Target: Tetracyclin repressor-like C-terminal domain-containing protein, from *Paracoccus*, in this sequence: MASQGNLYQTLVMAAKEHLDRTGRLPDSVAALASLAKVDLKDAQQIFASPQAIYDGLIYQGVILLNDALREGVLETDSQDPVSQLRALAEGYGEWAERNPALFRLLSEGLNQPMAEDGTLHRYTLSMRELFLRKLTEMRDLGILAKDTDLNDLLLVLHALVKGANTLFTTRSFDPWLHGDSRSSRLLTRIVFDEFINGILRSHAPVSEHAD
Starting binder, a two-helix minibinder and the first incumbent: MKIKLSEKEIEKLEKIEEEFKKIYHKISELQKEAFNNGNFDEADYLFFILDDILDIILDIRSLI

In silico complex, binder last:
Amino acid sequence: MASQGNLYQTLVMAAKEHLDRTGRLPDSVAALASLAKVDLKDAQQIFASPQAIYDGLIYQGVILLNDALREGVLETDSQDPVSQLRALAEGYGEWAERNPALFRLLSEGLNQPMAEDGTLHRYTLSMRELFLRKLTEMRDLGILAKDTDLNDLLLVLHALVKGANTLFTTRSFDPWLHGDSRSSRLLTRIVFDEFINGILRSHAPVSEHAD
Amino acid sequence: MKIKLSEKEIEKLEKIEEEFKKIYHKISELQKEAFNNGNFDEADYLFFILDDILDIILDIRSLI
Repeated sequence: MASQGNLYQTLVMAAKEHLDRTGRLPDSVAALASLAKVDLKDAQQIFASPQAIYDGLIYQGVILLNDALREGVLETDSQDPVSQLRALAEGYGEWAERNPALFRLLSEGLNQPMAEDGTLHRYTLSMRELFLRKLTEMRDLGILAKDTDLNDLLLVLHALVKGANTLFTTRSFDPWLHGDSRSSRLLTRIVFDEFINGILRSHAPVSEHAD
Repeated sequence: MKIKLSEKEIEKLEKIEEEFKKIYHKISELQKEAFNNGNFDEADYLFFILDDILDIILDIRSLI
């Protein structure tokens, strides 16, 4: 029987395990309480509704993702913004690999309207600003041409990540990915690697054209 | 990043960066405890405190 002292974690873990196993969240707080082997009254004090379960998992996922991104940057050489940008990408991929249920849920949940100035909205912007900071440093150091429009690069990155996330969640029936068993981590890495390598070529300060 | 500092000044900034990283991780532990207990308002405040500390660390790095 789960301890009452950390009831929130017990419920979140049960919901995550159910999501991972079935692809769906529990239909009710009563179903969650049964899965977690806790009293319904206690579960209702933590999650008042199925929507609250969903919101709690999204929140957990975004916090863990931001943590992975931040640690990636902190552990990387301070003198190399390209390496730090790759570390952001690796942090994202490691998070997705360690959190497959949350990765699926976030891929769907971040495509829905967010409350302006709400917590999820601000967490999403914090991630954007971290990527923008590294691209800005690359341009300031002359790794990217001085006239590079960094907001355009962020738009491209955002589109590629959302596209990869969508492909991952629909891969079982996507004709382009038939028989493709690659992990969410590998798919994410491909997207980030092509983006980073592409912008390093396309936006380099060029003194001669490529052959 | 274009600011030129002496070797001694860089060494001092590296030590200060390390102190901020220690503070970052202490507050990160508090934030994890808050969200594991369902204290979403506390976790939210701590998230943005961490965001600010990270900016300080990255600003210091840009000087080194």

Every structure and every outcome described here is a computer prediction; no assay has tested any of these designs.

Q: The first round makes two edits to the binder, M1W and F47W. Met1 sits in the loop before helix 1 and has no lasting contact with the target. Phe47, in helix 2, lies against target residues Asn66, Arg70, Tyr123 and Ser126. Does a larger aromatic ring help?

A: The modelled interface deteriorates, and the incumbent stays. Trp47 still reaches Arg70, Tyr123 and Ser126, but trades Asn66 for Arg122, while Trp1 touches nothing lasting. Perhaps the bulkier ring fits this spot less well, though the two edits are not separated.

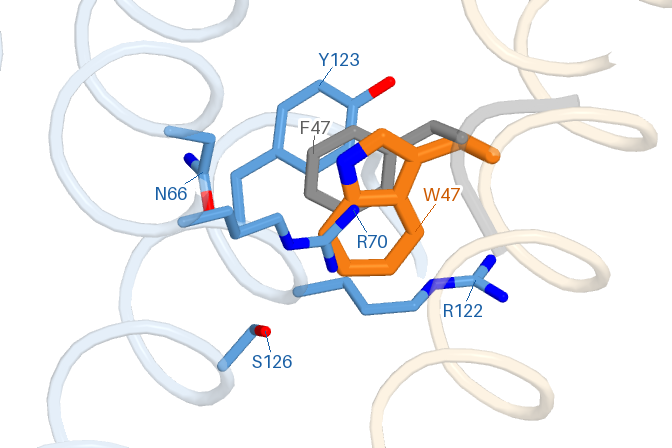
Close-up of F47W, with the old side chain in gray, the new one in orange and target residues Asn66, Arg70, Arg122, Tyr123 and Ser126 in blue. These views use one predicted model apiece and draw its polar contacts as dashes; the text follows the consensus of the predictions, so the two can differ.

Q: Now the edits are H25R and Q31L, both in helix 1. His25 hydrogen-bonds to the target's Glu71, and Gln31 only grazes its Ile63. What do a positive charge and a greasy side chain do here?

A: The variant is inferior by the score, so the incumbent is kept. Yet Arg25 forms a salt bridge with Glu71, Leu31 settles against Ile63, and the binder's Ser28 gains a hydrogen bond to Asp67. These contacts look richer, and they don't explain the result.

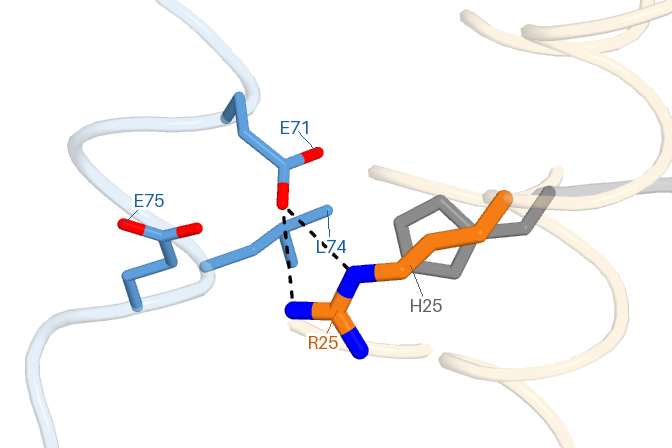
Close-up of H25R, with target residues Glu71, Leu74 and Glu75.

Q: This round pairs S28K in helix 1 with S62M near the end of helix 2. Ser28 has only a slight contact with target Asp67, and Ser62 has none that lasts. Is there anything nearby for longer side chains to use?

A: The modelled interaction gets stronger, and both edits join the incumbent. Lys28 forms salt bridges with Asp67 and Glu71, while Met62 rests on Glu137 and Leu141. The binder's Lys32 loses its own salt bridge with Asp67. A positive charge plausibly suits that acidic pair, but the gain can't be divided between the edits.

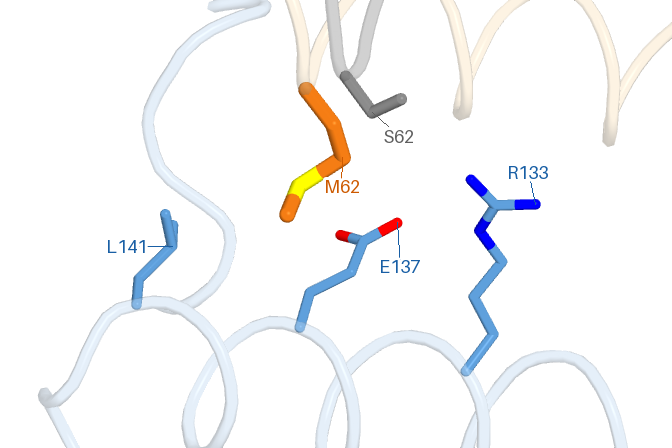
Close-up of S62M, with target residues Arg133, Glu137 and Leu141.

Q: Three edits come together: F35Y and N36D at the end of helix 1, and I64M in the C-terminal loop. Phe35 lies against target Gln60 and Ile63, Asn36 hydrogen-bonds to Gln9, and Ile64 touches Gln79. How does the trio fare?

A: It is superior by the score and becomes the incumbent. Tyr35 keeps its neighbors and adds Tyr8 and Tyr59. Asp36 still touches Gln9 but without the hydrogen bond, and Met64 has only a light contact with Gln79. Tyrosine's wider reach at 35 is a likely contributor, though nothing isolates it.

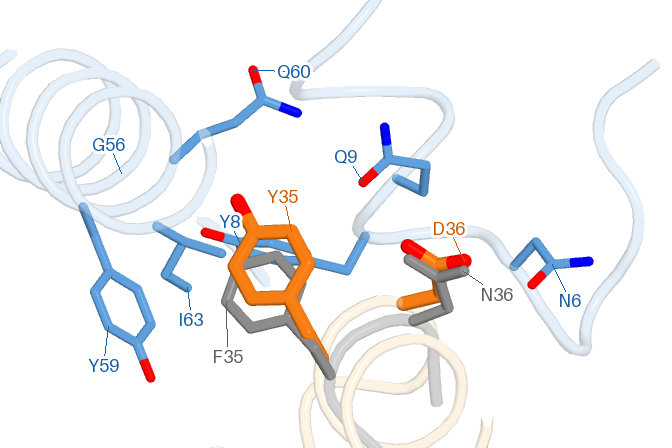
Close-up of F35Y and N36D, with target residues Asn6, Tyr8, Gln9, Gly56, Tyr59, Gln60 and Ile63.

Q: Helix 2 takes both edits this time, F47L and L54P. Phe47 has the same four neighbors as before, plus a hydrogen bond from its backbone to target Arg70. Leu54 sits on Arg70, Leu74 and Leu130. Can the helix accept these replacements?

A: The modelled interface deteriorates sharply, and the incumbent stands. The variant is not placed reliably on the target, so there are no new contacts to interpret. Proline tends to break helices, which may be the main trouble, but Leu47 could contribute too.

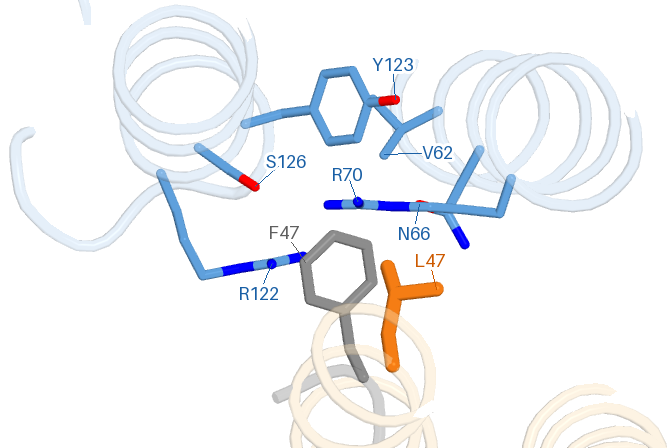
Close-up of F47L, with target residues Val62, Asn66, Arg70, Arg122, Tyr123 and Ser126.

Q: What if K28S, N37H and R61Y are made at once? Lys28 has its salt bridges with target Asp67 and Glu71. Asn37, near the helix 1 end, lightly touches Gly5 and Asn6. Arg61, late in helix 2, uses its side chain to hydrogen-bond to the backbone of Val73, Leu74 and Thr76.

A: The modelled interaction gets weaker, and none of the three is kept. Ser28 has just a faint contact with Asp67, His37 sits against Gly5, and Tyr61 swaps its backbone partners for Gln79. The loss of two positively charged side chains and their polar contacts is a reasonable suspect.

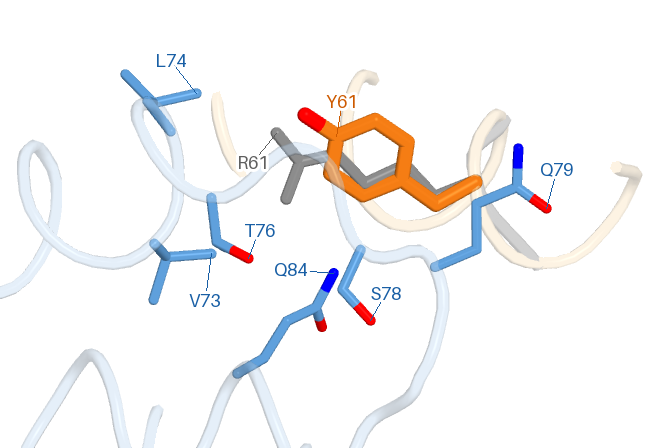
Close-up of R61Y, with target residues Val73, Leu74, Thr76, Ser78, Gln79 and Gln84.

Q: Next come Y35L in helix 1 and D59E in helix 2. Tyr35 touches target Tyr8, Tyr59, Gln60 and Ile63, and Asp59 forms a salt bridge with Arg133. Which contacts survive?

A: By the score this variant is far inferior, and the incumbent remains. Glu59 retains the salt bridge. Leu35 keeps Ile63 and hydrogen-bonds to Gln60 through its backbone, but loses both tyrosines. The missing aromatic ring is the likelier cause, although the edits were made together.

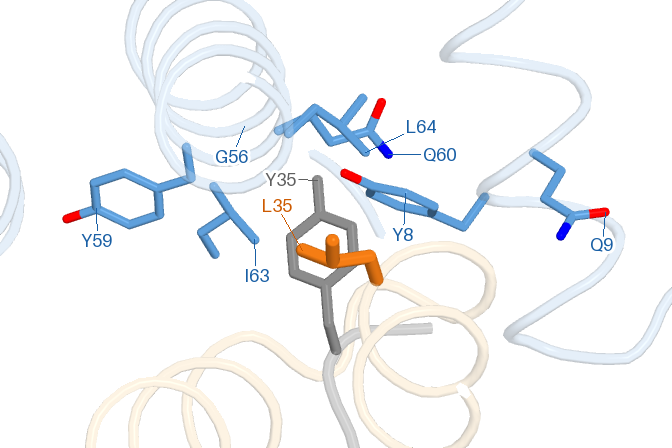
Close-up of Y35L, with target residues Tyr8, Gln9, Gly56, Tyr59, Gln60, Ile63 and Leu64.

Q: Three helix 2 positions change: L50V, L58Y and M62K. Leu50 brushes target Arg70. Leu58 lies on Arg133 and hydrogen-bonds to it through its backbone. Met62 rests on Glu137 and Leu141. Is this stretch tolerant?

A: The modelled interface is much worse, so the incumbent is unchanged. The prediction gives no dependable placement, and therefore no contacts to blame. Lys62 would bring a positive charge toward Glu137, which sounds favorable, so charge alone offers no explanation.

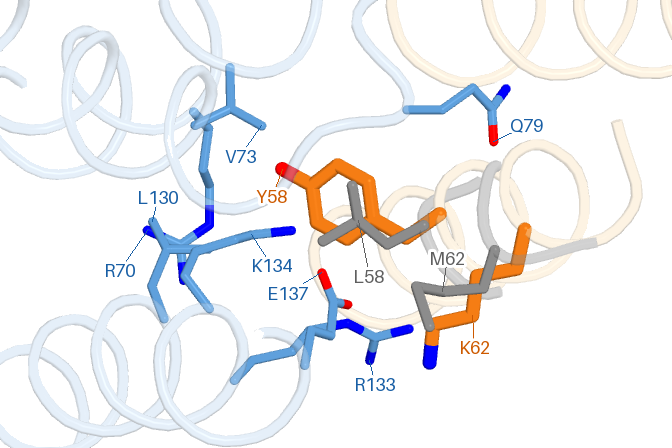
Close-up of L58Y and M62K, with target residues Arg70, Val73, Gln79, Leu130, Arg133, Lys134 and Glu137.

Q: One edit falls in each helix: H25Y and L58S. His25 hydrogen-bonds to target Glu71, while Leu58 has the Arg133 contacts just described. What might a tyrosine and a small polar residue do instead?

A: The modelled interface improves, and the incumbent now carries both. Tyr25 lies against Glu71 and Leu74 and hydrogen-bonds to Glu75. Ser58 gives up Arg133 for a hydrogen bond to Lys134. Tyrosine can serve greasy and polar neighbors together, which may help, but Ser58 shares the result.

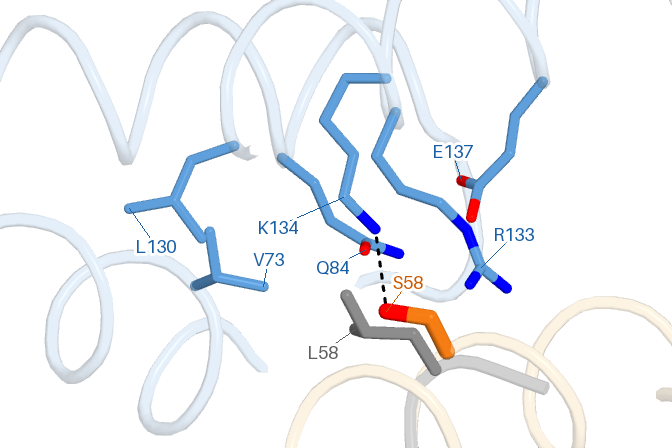
Close-up of L58S, with target residues Val73, Gln84, Leu130, Arg133, Lys134 and Glu137.

Q: Consider M1I, K21Q and F40M. Met1 faintly touches target Asp140. Lys21, in helix 1, lies along Leu74 and hydrogen-bonds to its backbone. Phe40, at the start of helix 2, sits against Tyr8 and Tyr59. Are these side chains replaceable?

A: The modelled interaction weakens, and the incumbent holds. Ile1 has no lasting contact, Gln21 keeps Leu74 but not the hydrogen bond, and Met40 keeps only Tyr59. The binder's Tyr35 also loses Tyr8. Methionine has no aromatic ring to offer the two tyrosines, one possible reason among three edits.

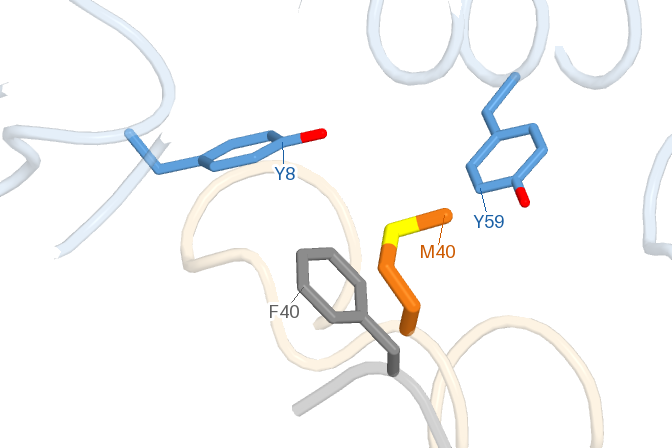
Close-up of F40M, with target residues Tyr8 and Tyr59.

Q: Helix 2 receives D51L and R61N. Asp51 forms a salt bridge with target Arg70 and a hydrogen bond to Ser126. Arg61 hydrogen-bonds to the backbone of Val73, Leu74 and Thr76 and to Gln84, and also lies against Gln79. How much does that polarity matter?

A: The variant ranks below the incumbent, which stays. Leu51 still touches Arg70 but has no polar link to it or to Ser126. Asn61 is left with Gln79 alone. Lost polar contacts at both positions fit the outcome, without showing which costs more.

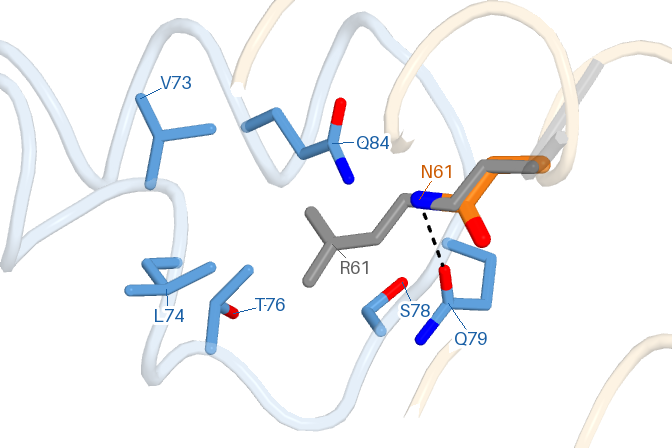
Close-up of R61N, with target residues Val73, Leu74, Thr76, Ser78, Gln79 and Gln84.

Q: What follows from L50H in helix 2 and M64L in the C-terminal loop? Leu50 now lies against target Arg70, and Met64 against Gln79.

A: The modelled interface deteriorates by a large margin, and neither edit is carried forward. Leu64 keeps Gln79, whereas His50 leaves Arg70 for a slight contact with Asp67. The binder's Asp44 also loses its salt bridge with Arg122. A polar ring may suit position 50 poorly, though the pair was tested only together.

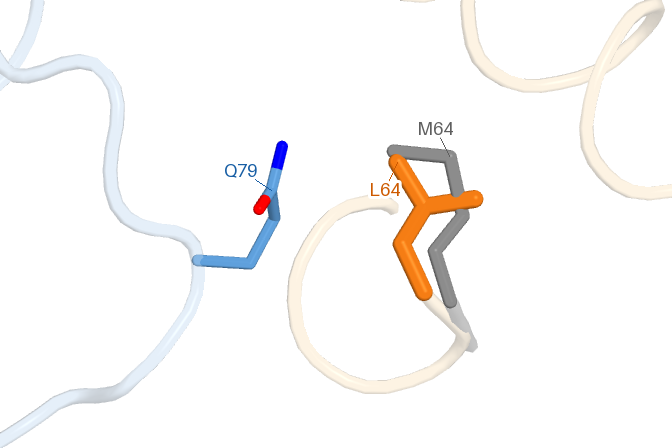
Close-up of M64L, with target residue Gln79.

Q: R61N returns, this time beside F48Y, also in helix 2. Phe48 lies on target Arg122 and Tyr123; Arg61 has the broad set of contacts already described. Does a hydroxyl at 48 change the picture?

A: The score puts this variant far below the incumbent, which is retained. Tyr48 gains a hydrogen bond to Arg122 but loses Tyr123, and Asn61 again touches only Gln79. Asparagine is probably too short to replace arginine's contacts, but how much Tyr48 adds to the loss is unclear.

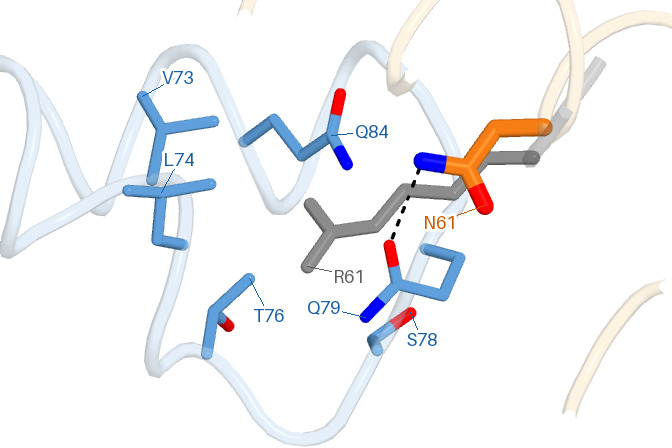
Close-up of R61N, here made with F48Y, with target residues Val73, Leu74, Thr76, Ser78, Gln79 and Gln84.

Q: Helix 1 takes three edits: Y24I, K28P and Q31M. Tyr24 lies on target Arg70 and Leu74 and hydrogen-bonds to Arg70. Lys28 touches Asp67 and has a salt bridge with Glu71. Gln31 grazes Ile63. What remains of this face?

A: The modelled interaction is far weaker, and the incumbent survives. The variant has no trustworthy placement, so its contacts can't be read. Proline within a helix is a plausible culprit, but the lost tyrosine can't be excluded.

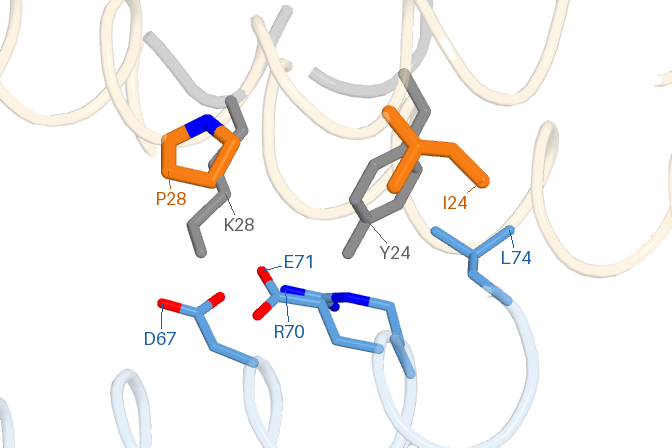
Close-up of Y24I and K28P, the variant laid onto the earlier design's pose, with target residues Asp67, Arg70, Glu71 and Leu74.

Q: In helix 2, D51N and I57V are both modest in size. Asp51 has its salt bridge with target Arg70 and hydrogen bond to Ser126, and Ile57 sits on Leu74. Is the charge at 51 needed?

A: This variant is superior by the score and replaces the incumbent. Asn51 hydrogen-bonds to both Arg70 and Ser126, and Val57 stays on Leu74. The binder's Tyr24 also gains a hydrogen bond to Glu71. It seems that polarity at 51 can suffice without charge, though the contacts don't fully account for the gain.

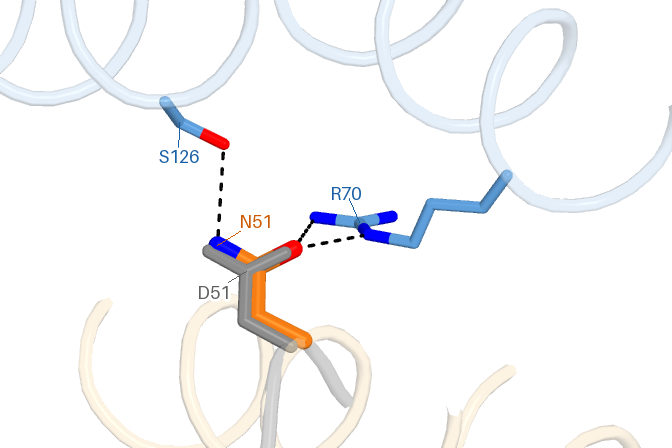
Close-up of D51N, with target residues Arg70 and Ser126.

Q: K4N lies in the N-terminal loop, and N37K near the end of helix 1. Lys4 has no lasting contact. Asn37 shares a backbone-to-backbone hydrogen bond with target Gly5. Does either position carry much weight?

A: The score is essentially level, and the incumbent is kept. Asn4 touches nothing lasting, and Lys37 only skims Gly5 and Asn6, without the hydrogen bond. That bond may contribute little, or another small effect may offset its loss.

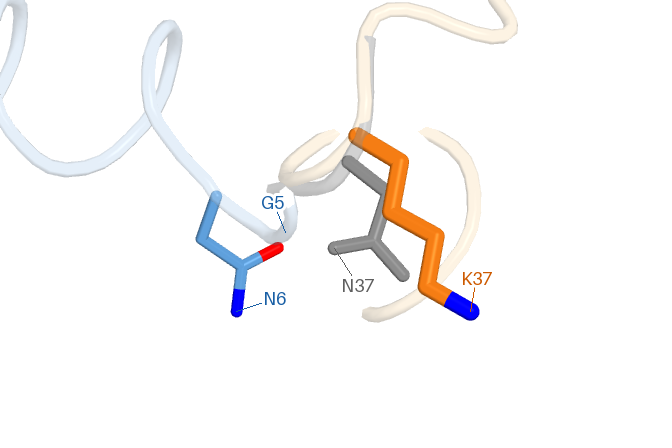
Close-up of N37K, with target residues Gly5 and Asn6.

The best design overall is therefore the one set by D51N and I57V, which also carries H25Y, S28K, F35Y, N36D, L58S, S62M and I64M. It is predicted to be far better than the start: MKIKLSEKEIEKLEKIEEEFKKIYYKIKELQKEAYDNGNFDEADYLFFILNDILDIVSDIRMLM

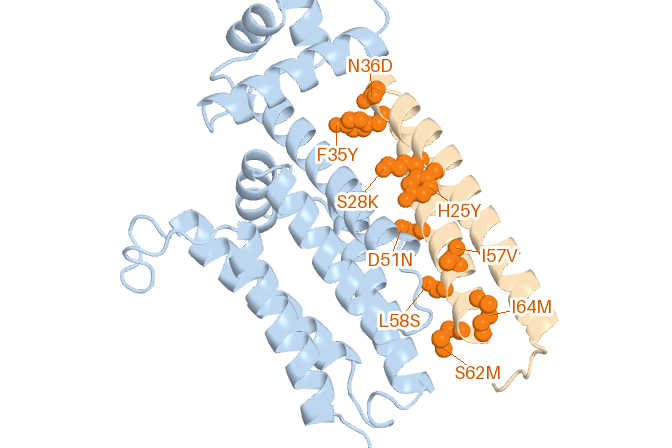
The whole final complex, with the target in pale blue, the binder in pale orange and the side chains that differ from the start as orange spheres.

What does this target want from a binder? The predictions favor a helix 1 that meets the target's acidic patch with Lys28, facing Asp67 and Glu71, and Tyr25, reaching Glu71, Leu74 and Glu75. A new salt bridge is no guarantee, as Arg25 shows. At the far end of the helix, Tyr35 suits Tyr8, Gln60 and Ile63; leucine there coincides with a large loss.

In helix 2, they favor aromatic Phe40, Phe47 and Phe48, leucine at 50, and a polar residue at 51 that reaches Arg70 and Ser126. Arg61 looks valuable for its many polar contacts: every round that replaces it fares worse. Ser58 and Met62 suit the end of the helix, while acidic residue 59 pairs with Arg133.

Proline inside either helix is best avoided, as are leucine at 51 and short or aromatic stand-ins for Arg61. Positions 1, 4 and 37 offer little evidence of leverage. Since every round combines edits, these remain preferences for whole combinations, not proven effects of single residues.